Mutating a minibinder against a Nonomuraea anti-anti-sigma factor

The target is an anti-anti-sigma factor from Nonomuraea.

Target sequence: MTNELGVSVTTYPRGVVIHLSGPLGAGAAQRLGEALAAVDERATPAVILDLEQVPACDVQGMGAIIAAMKHAARRDIRLIMAAAGPPVARAVERHGLTERAELRHSVREAVAELEG

Starting minibinder: RLRLTPEEEAIVRAARDAPATVLTAEEVDNFVDFAAESPNAAIEASTDDDGRLVVLIYRRAGGRINPPRYVVPR

Folding the sequences together gives this model.
């Protein structure tokens, strides 16, 4: 058994949801970077990071999110974080990510915003 | 430029003595790049007794100062 970050993808007309499961920690930057690299920004200009199944995020995980934000910005991909539980939301706020990141309470809310 | 109250200065001063999180140079660069673009953050870089790069990044977020400290192994 492994404690690696799980990644799966759901495609919507105006964007892609990257579903993360497990702790954001060591190795997260590689897994998330690979998932984001697979996104074709011409077809899907927005990415939602689904954090519902992410119970914890250490400093390496927070670095992975920052790297993803930097990657998305370079490609003009809109990056939205959704459904973060309290420990992850506190870490996101403590590191100031809300200055440049969009946060939504649920994936459904985030998807609806892309369609609106 | 981030200006600190005396209470915030004490928090940052204490952070300079706190344990540092070990990160790779690339990981630290990402945190530094993010902080450099923020008016609510400041960056202090130094070298420890072992010659390792030590970075203190402090930021006011949610009404509080948060000063994580990172070290890059040689």
């Amino acid at each position: 058994m492994t404690n690696e970050l799980g990644v799966s993808v759901t495609t919507y007309p105006r964007g892609v949801v990257i579903h993360l499961s497990g702790p954001l920690g060591a190795g997260a930057a590689q897994r998330l970077g690979e998932a984001l690299a697979a996104v074709d920004e011409r077809a899907t200009p927005a990415v939602i990071l689904d954090l519902e199944q992410v119970p914890a995020c250490d400093v390496q995980g927070m670095g992975a999110i920052i790297a993803a934000m930097k990657h998305a910005a370079r490609r003009d991909i809109r990056l939205i974080m959704a459904a973060a539980g309290p420990p992850v939301a506190r870490a996101v706020e403590r590191h100031g990510l809300t200055e440049r990141a969009e946060l939504r309470h649920s994936v459904r809310e985030a998807v609806a915003e892309l369609e609106g | 430029r981030l200006r600190l109250t005396p209470e915030e200065e004490a928090i940052v001063r204490a952070a300079r003595d706190a344990p540092a999180t070990v990160l790779t140079a690339e990981e630290v660069d990402n945190f530094v790049d993010f902080a450099a673009e923020s008016p609510n953050a400041a960056i202090e870089a130094s070298t420890d007794d072992d010659g390792r790069l030590v970075v203190l990044i402090y930021r006011r977020a949610g009404g509080r100062i948060n000063p994580p400290r990172y070290v890059v192994p040689r």

All structures and outcomes here were computed, not measured, with binding judged from the interface of each predicted complex.

The first variant was D48N/R59V. The binder's D48, in strand 1, had no steady target contact. Its R59, in strand 2, lay against the target's H95 and G96, hydrogen-bonded to the H95 backbone and formed a salt bridge with E99. The variant underperformed the start badly in silico, and no reliable pose emerged. Valine cannot supply arginine's reach or charge, a plausible cause, though D48N may have contributed.

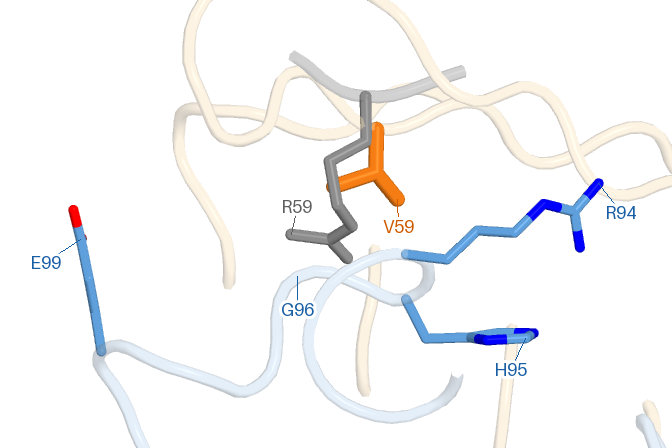
R59V near the target's R94, H95, G96 and E99, with the old side chain gray, the new one orange and target residues blue. In every panel, a dashed line is a polar contact in that particular model; the text counts only contacts that most of the models share.

P68H, also made on the starting design, replaced a strand 3 proline that had no consistent contact with the target. This was a far better predicted binder and became the current lead. The histidine packed against the target's H95, and the gain came even though the binder's R64 now sat near the like-charged target R94. A ring that reaches H95 probably helped, and removing a proline may also have suited the strand.

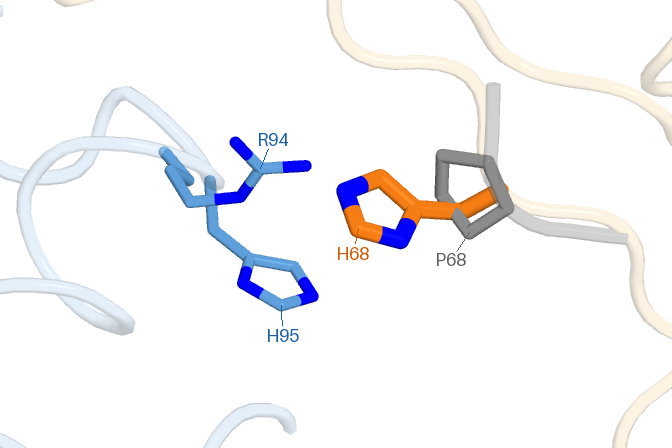
P68H with the target's R94 and H95.

S38T/R59P changed a binder loop serine that hydrogen-bonded to the target's E99, along with the arginine resting on H95 and G96. It underperformed the current lead in silico. T38 only grazed E99 and R100, while P59 kept the packing but lost the hydrogen bond to the H95 backbone. Contacts shifted elsewhere too, but these lost polar links are a reasonable explanation.

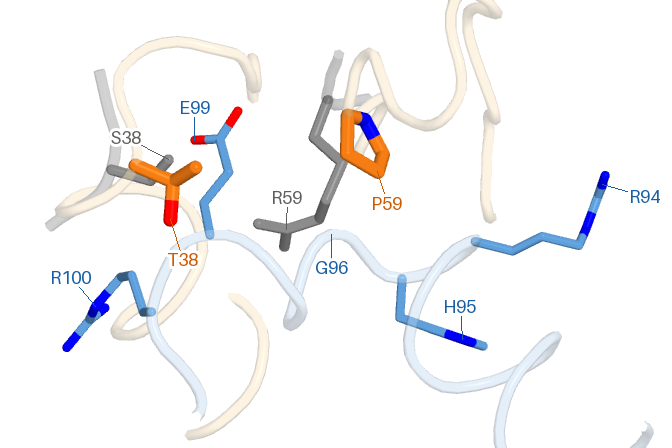
S38T and R59P with the target's R94, H95, G96, E99 and R100.

Next came N66H/P73R. The binder's N66, in strand 3, packed on and hydrogen-bonded to the target's R94, while P73 sat in a loop with no steady contact. Predicted binding was essentially unchanged, and the lead stayed. H66 kept the packing without the hydrogen bond, and R73 found no partner. A new backbone hydrogen bond from the binder's E37 to the target's R100 may have offset the loss.

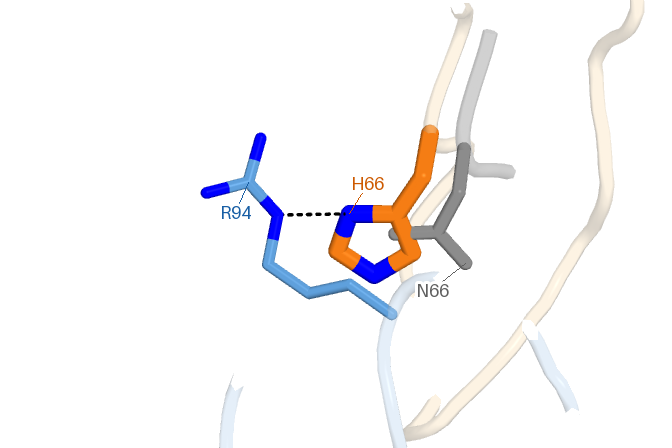
N66H beside the target's R94.

Y70Q swapped out a strand 3 tyrosine that packed on the target's V59. The result was a far poorer predicted binder, which the model could not place with confidence. Valine offers only a nonpolar surface, and a flexible, polar glutamine presumably covers it much less well than an aromatic ring. The tyrosine may also support the binder's own fold.

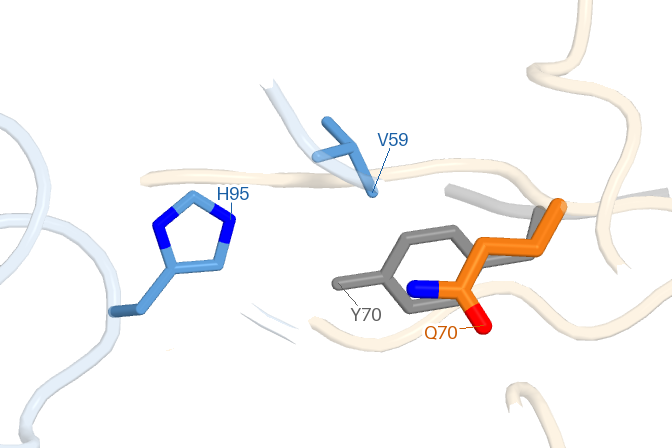
Y70Q with the target's V59 and H95.

R52N/H68F paired a mutation at a strand 2 position lacking steady target contact with one at the histidine that leaned on the target's H95. It outperformed the current lead in silico and took its place, carrying both mutations forward. F68 packed on R94 as well as H95, and the binder's F31 also picked up H95. N52 still made no lasting contact, so phenylalanine's broader, less polar ring is the likelier cause, though the two mutations were not separated.

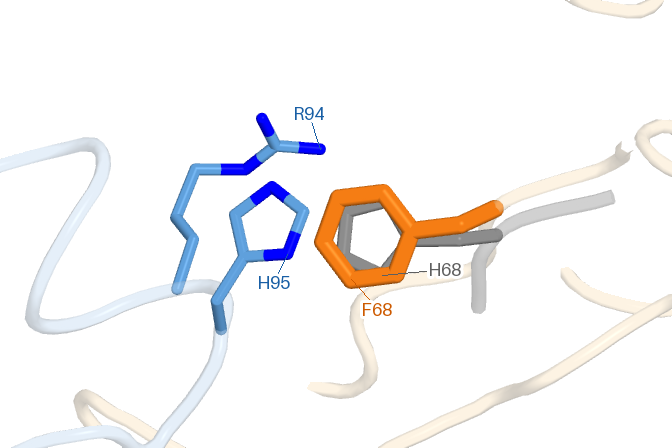
H68F with the target's R94 and H95.

F34A cut back a helix 2 phenylalanine that sat among the target's I66, M69, G96, L97 and R100. In silico, the variant fell far below the current lead. Alanine kept only the packing on I66 and made a backbone hydrogen bond to R100. The binder also lost its hydrogen bonds from S38 and N40 to the target's E99, and from E27 to Q60. The ring seems to fill a largely hydrophobic pocket and hold the surrounding polar groups in position.

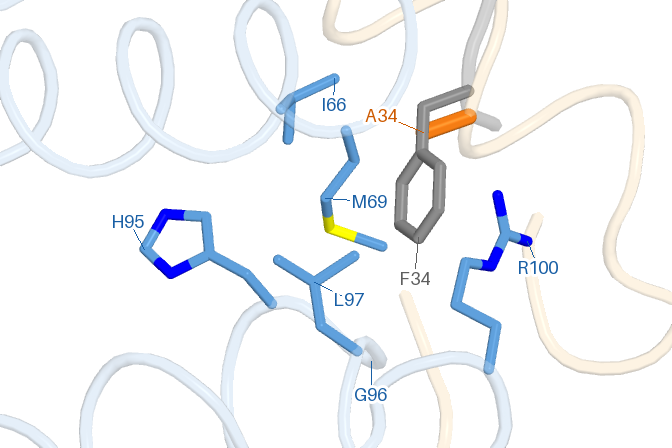
F34A with the target's I66, M69, H95, G96, L97 and R100.

A42G removed a methyl group from strand 1, where the binder made no steady contact with the target. It made little difference to predicted binding and was not kept. Glycine made no contact either, and although the binder's R59 slipped off the target's G96, that apparently cost little.

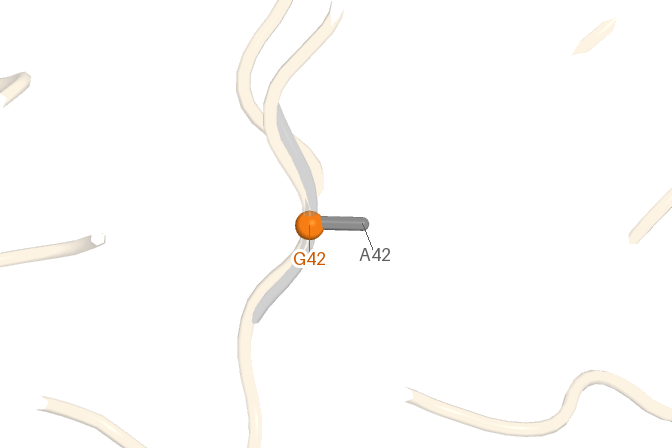
A42G, with no target residue close enough to be drawn.

N66H/F68H altered two strand 3 residues, the asparagine bonded to the target's R94 and the phenylalanine covering R94 and H95. The pair made a poorer predicted binder. H66 lost the hydrogen bond, and H68 packed on and hydrogen-bonded to H95 but no longer reached R94. The binder's F34 also lost the target's M69. A looser hold on R94 could explain the drop, with either mutation possibly responsible.

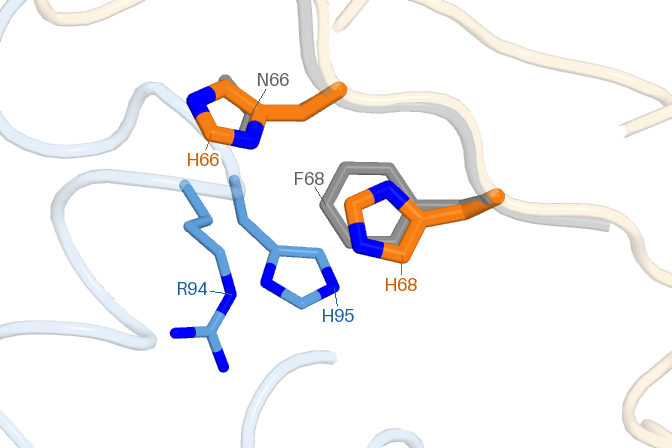
N66H and F68H with the target's R94 and H95.

L23F enlarged a binder loop leucine that packed on the target's V59. This variant underperformed in silico. The phenylalanine reached both V59 and Q60, but the binder's E27 lost its hydrogen bond to Q60, F31 lost H95 and F34 lost M69. The extra bulk may have nudged helix 2 out of its seat, so a wider contact at one position came at the expense of others.

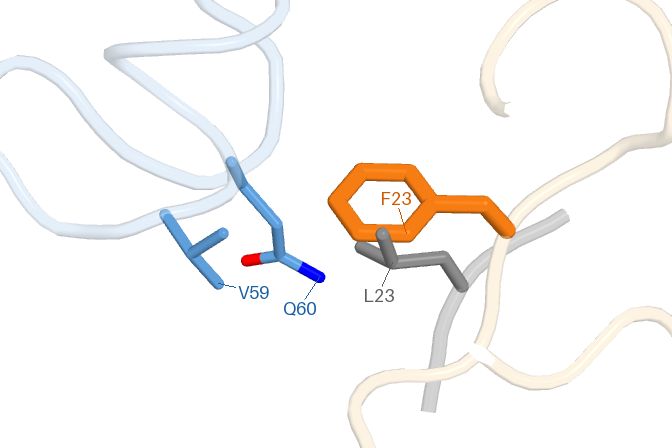
L23F with the target's V59 and Q60.

N30D put a negative charge on helix 2, where the binder's asparagine rested against the target's A67. Predicted binding held about level, and the lead was retained. The aspartate formed a salt bridge with the target's K70 instead. That lysine was already paired with the binder's D33, so another acidic partner may have had little to add.

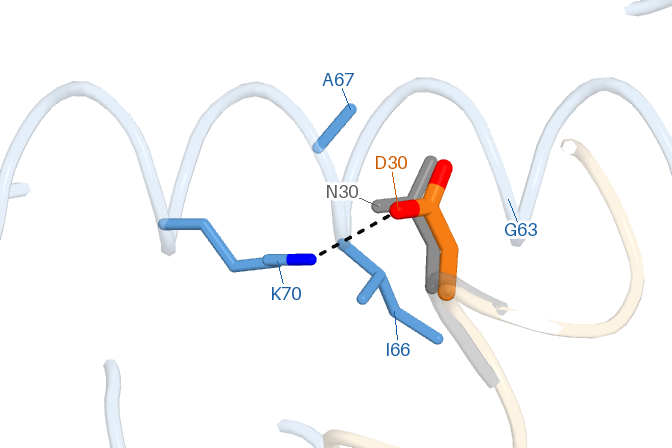
N30D with the target's G63, I66, A67 and K70.

A61D replaced a strand 2 alanine that only brushed the target's E93 and R94. It was a poorer predicted binder than the current lead. The aspartate made no firmer contact, while the binder's N66 lost its hold on R94 entirely and F31 lost H95. An acid near E93 may be repelled, or it may disturb the way R94 meets N66.

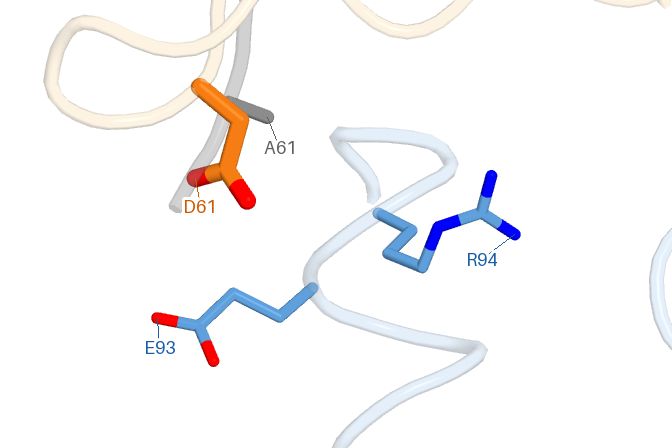
A61D with the target's E93 and R94.

N66H/P73R was then applied to the lead containing N52 and F68, again changing the asparagine bonded to the target's R94 and the non-contacting loop proline. This time it underperformed in silico. As before, H66 packed on R94 without a hydrogen bond and R73 stayed unengaged. Here, though, the binder's F34 lost M69 and its R59 lost the salt bridge to E99. Mutations tolerated in one background can evidently carry a cost in another.

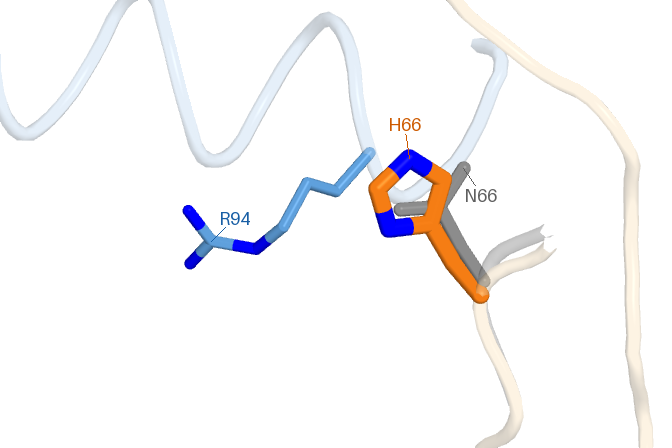
N66H next to the target's R94.

R59V/N66H combined mutations at the binder arginine that engaged the target's H95, G96 and E99 and the asparagine that engaged R94. Predicted binding was poorer. V59 of the binder merely skimmed R94, H95 and G96, H66 lacked the hydrogen bond, and the binder's S38 and E27 lost theirs to E99 and Q60. Fewer polar links probably explain the decline. A pose did survive here, so R59V does not always prevent one.

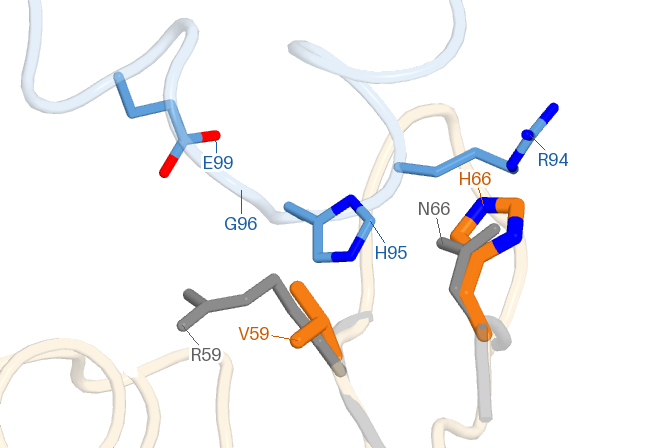
R59V and N66H with the target's R94, H95, G96 and E99.

F31H/F68E changed two binder phenylalanines. F31, in helix 2, lay across the target's V59, M62, G63, I66 and H95, and F68 covered R94 and H95. The variant underperformed by a wide margin in silico and gave no trustworthy pose. Histidine is a polar substitute on a mostly hydrophobic patch, and glutamate has no ring to lay on H95, although its charge might have suited R94. Either loss, or both, could account for the result.

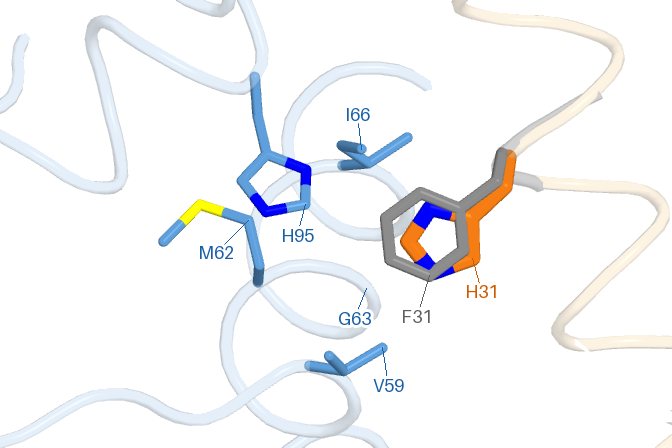
F31H, with the variant laid onto the earlier design's pose, beside the target's V59, M62, G63, I66 and H95.

E37A removed a helix 2 glutamate that formed a salt bridge with the target's R100. The variant was on a par with the current lead in silico and did not replace it. A37 hydrogen-bonded to R100 through its backbone, while the binder's F31 lost H95. The salt bridge appears dispensable, perhaps because the backbone can stand in for it.

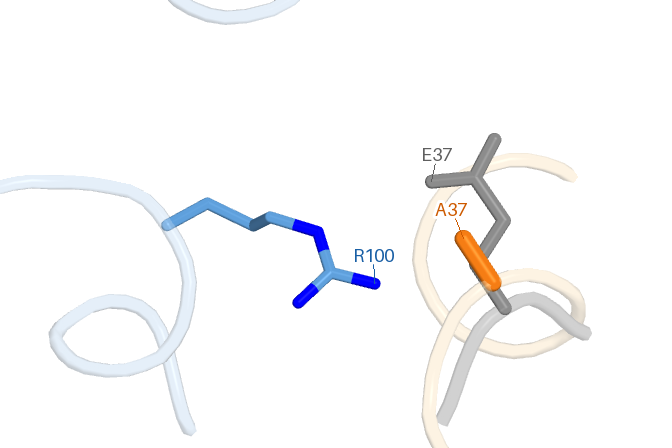
E37A with the target's R100.

F34M/S38R changed the binder phenylalanine in the pocket around the target's I66 and L97, and the serine bonded to E99. It proved a much poorer predicted binder. Methionine still touched I66, L97 and R100 but missed M69 and G96. R38 lay against the like-charged R100 rather than pairing with E99, and the binder's N40 and R59 lost E99 too. A less well filled pocket and the loss of those polar links are both plausible causes.

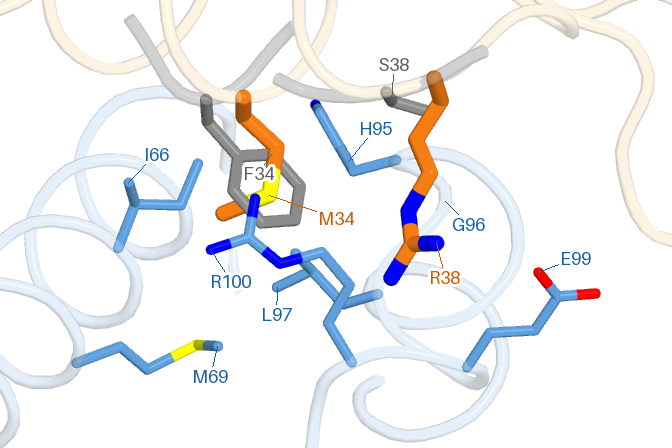
F34M and S38R with the target's I66, M69, H95, G96, L97, E99 and R100.

E27M replaced the helix 2 glutamate that hydrogen-bonded to the target's Q60. Predicted binding barely moved, and the lead stayed. Methionine packed on Q60 and G63, while the binder's F34 lost M69. Nonpolar packing seems to have been a roughly even trade for the hydrogen bond.

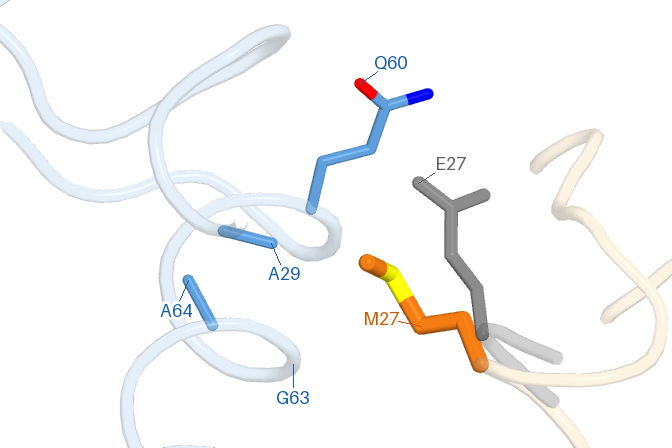
E27M with the target's A29, Q60, G63 and A64.

The best design overall was the R52N/H68F variant, which differs from the start by R52N and P68F. It was a far better predicted binder than the starting design, with a confidently modelled interface.

Final sequence: RLRLTPEEEAIVRAARDAPATVLTAEEVDNFVDFAAESPNAAIEASTDDDGNLVVLIYRRAGGRINPFRYVVPR

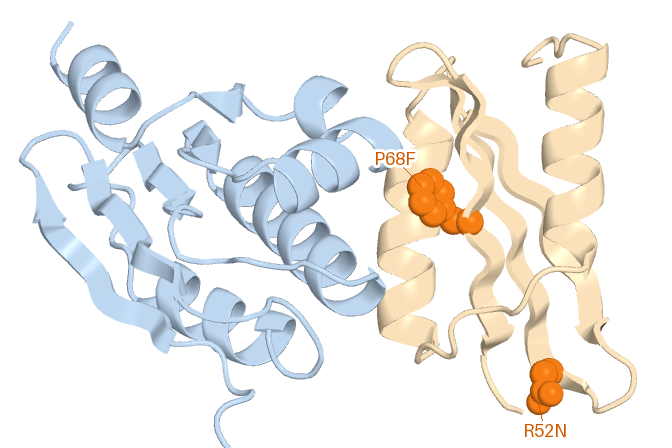
The final complex, with the target pale blue, the binder pale orange and side chains that differ from the start as orange spheres.

For this target, the predictions favor aromatic side chains on its mostly hydrophobic helical surface. On the binder, that means F34 in the pocket by the target's I66, M69 and L97, F31 across the stretch from V59 to I66, and Y70 on V59, with L23 alongside. The evidence is most direct for F34 and Y70, which were each mutated alone. Binder position 68 does best with a ring against the target's H95, and the best design used a phenylalanine that also reached R94.

Around that core, the predictions favor keeping the binder's S38, N40 and R59 directed at the target's E99, and N66 on R94, although N40 was never mutated and the others were changed only in pairs. Binder positions 27, 30, 37 and 42 look more forgiving, and adding or removing a salt bridge at 30 or 37 made little difference. The changes to avoid are shrinking the core aromatics or making them polar, adding bulk at binder position 23, and placing an acid at position 61 beside the target's E93.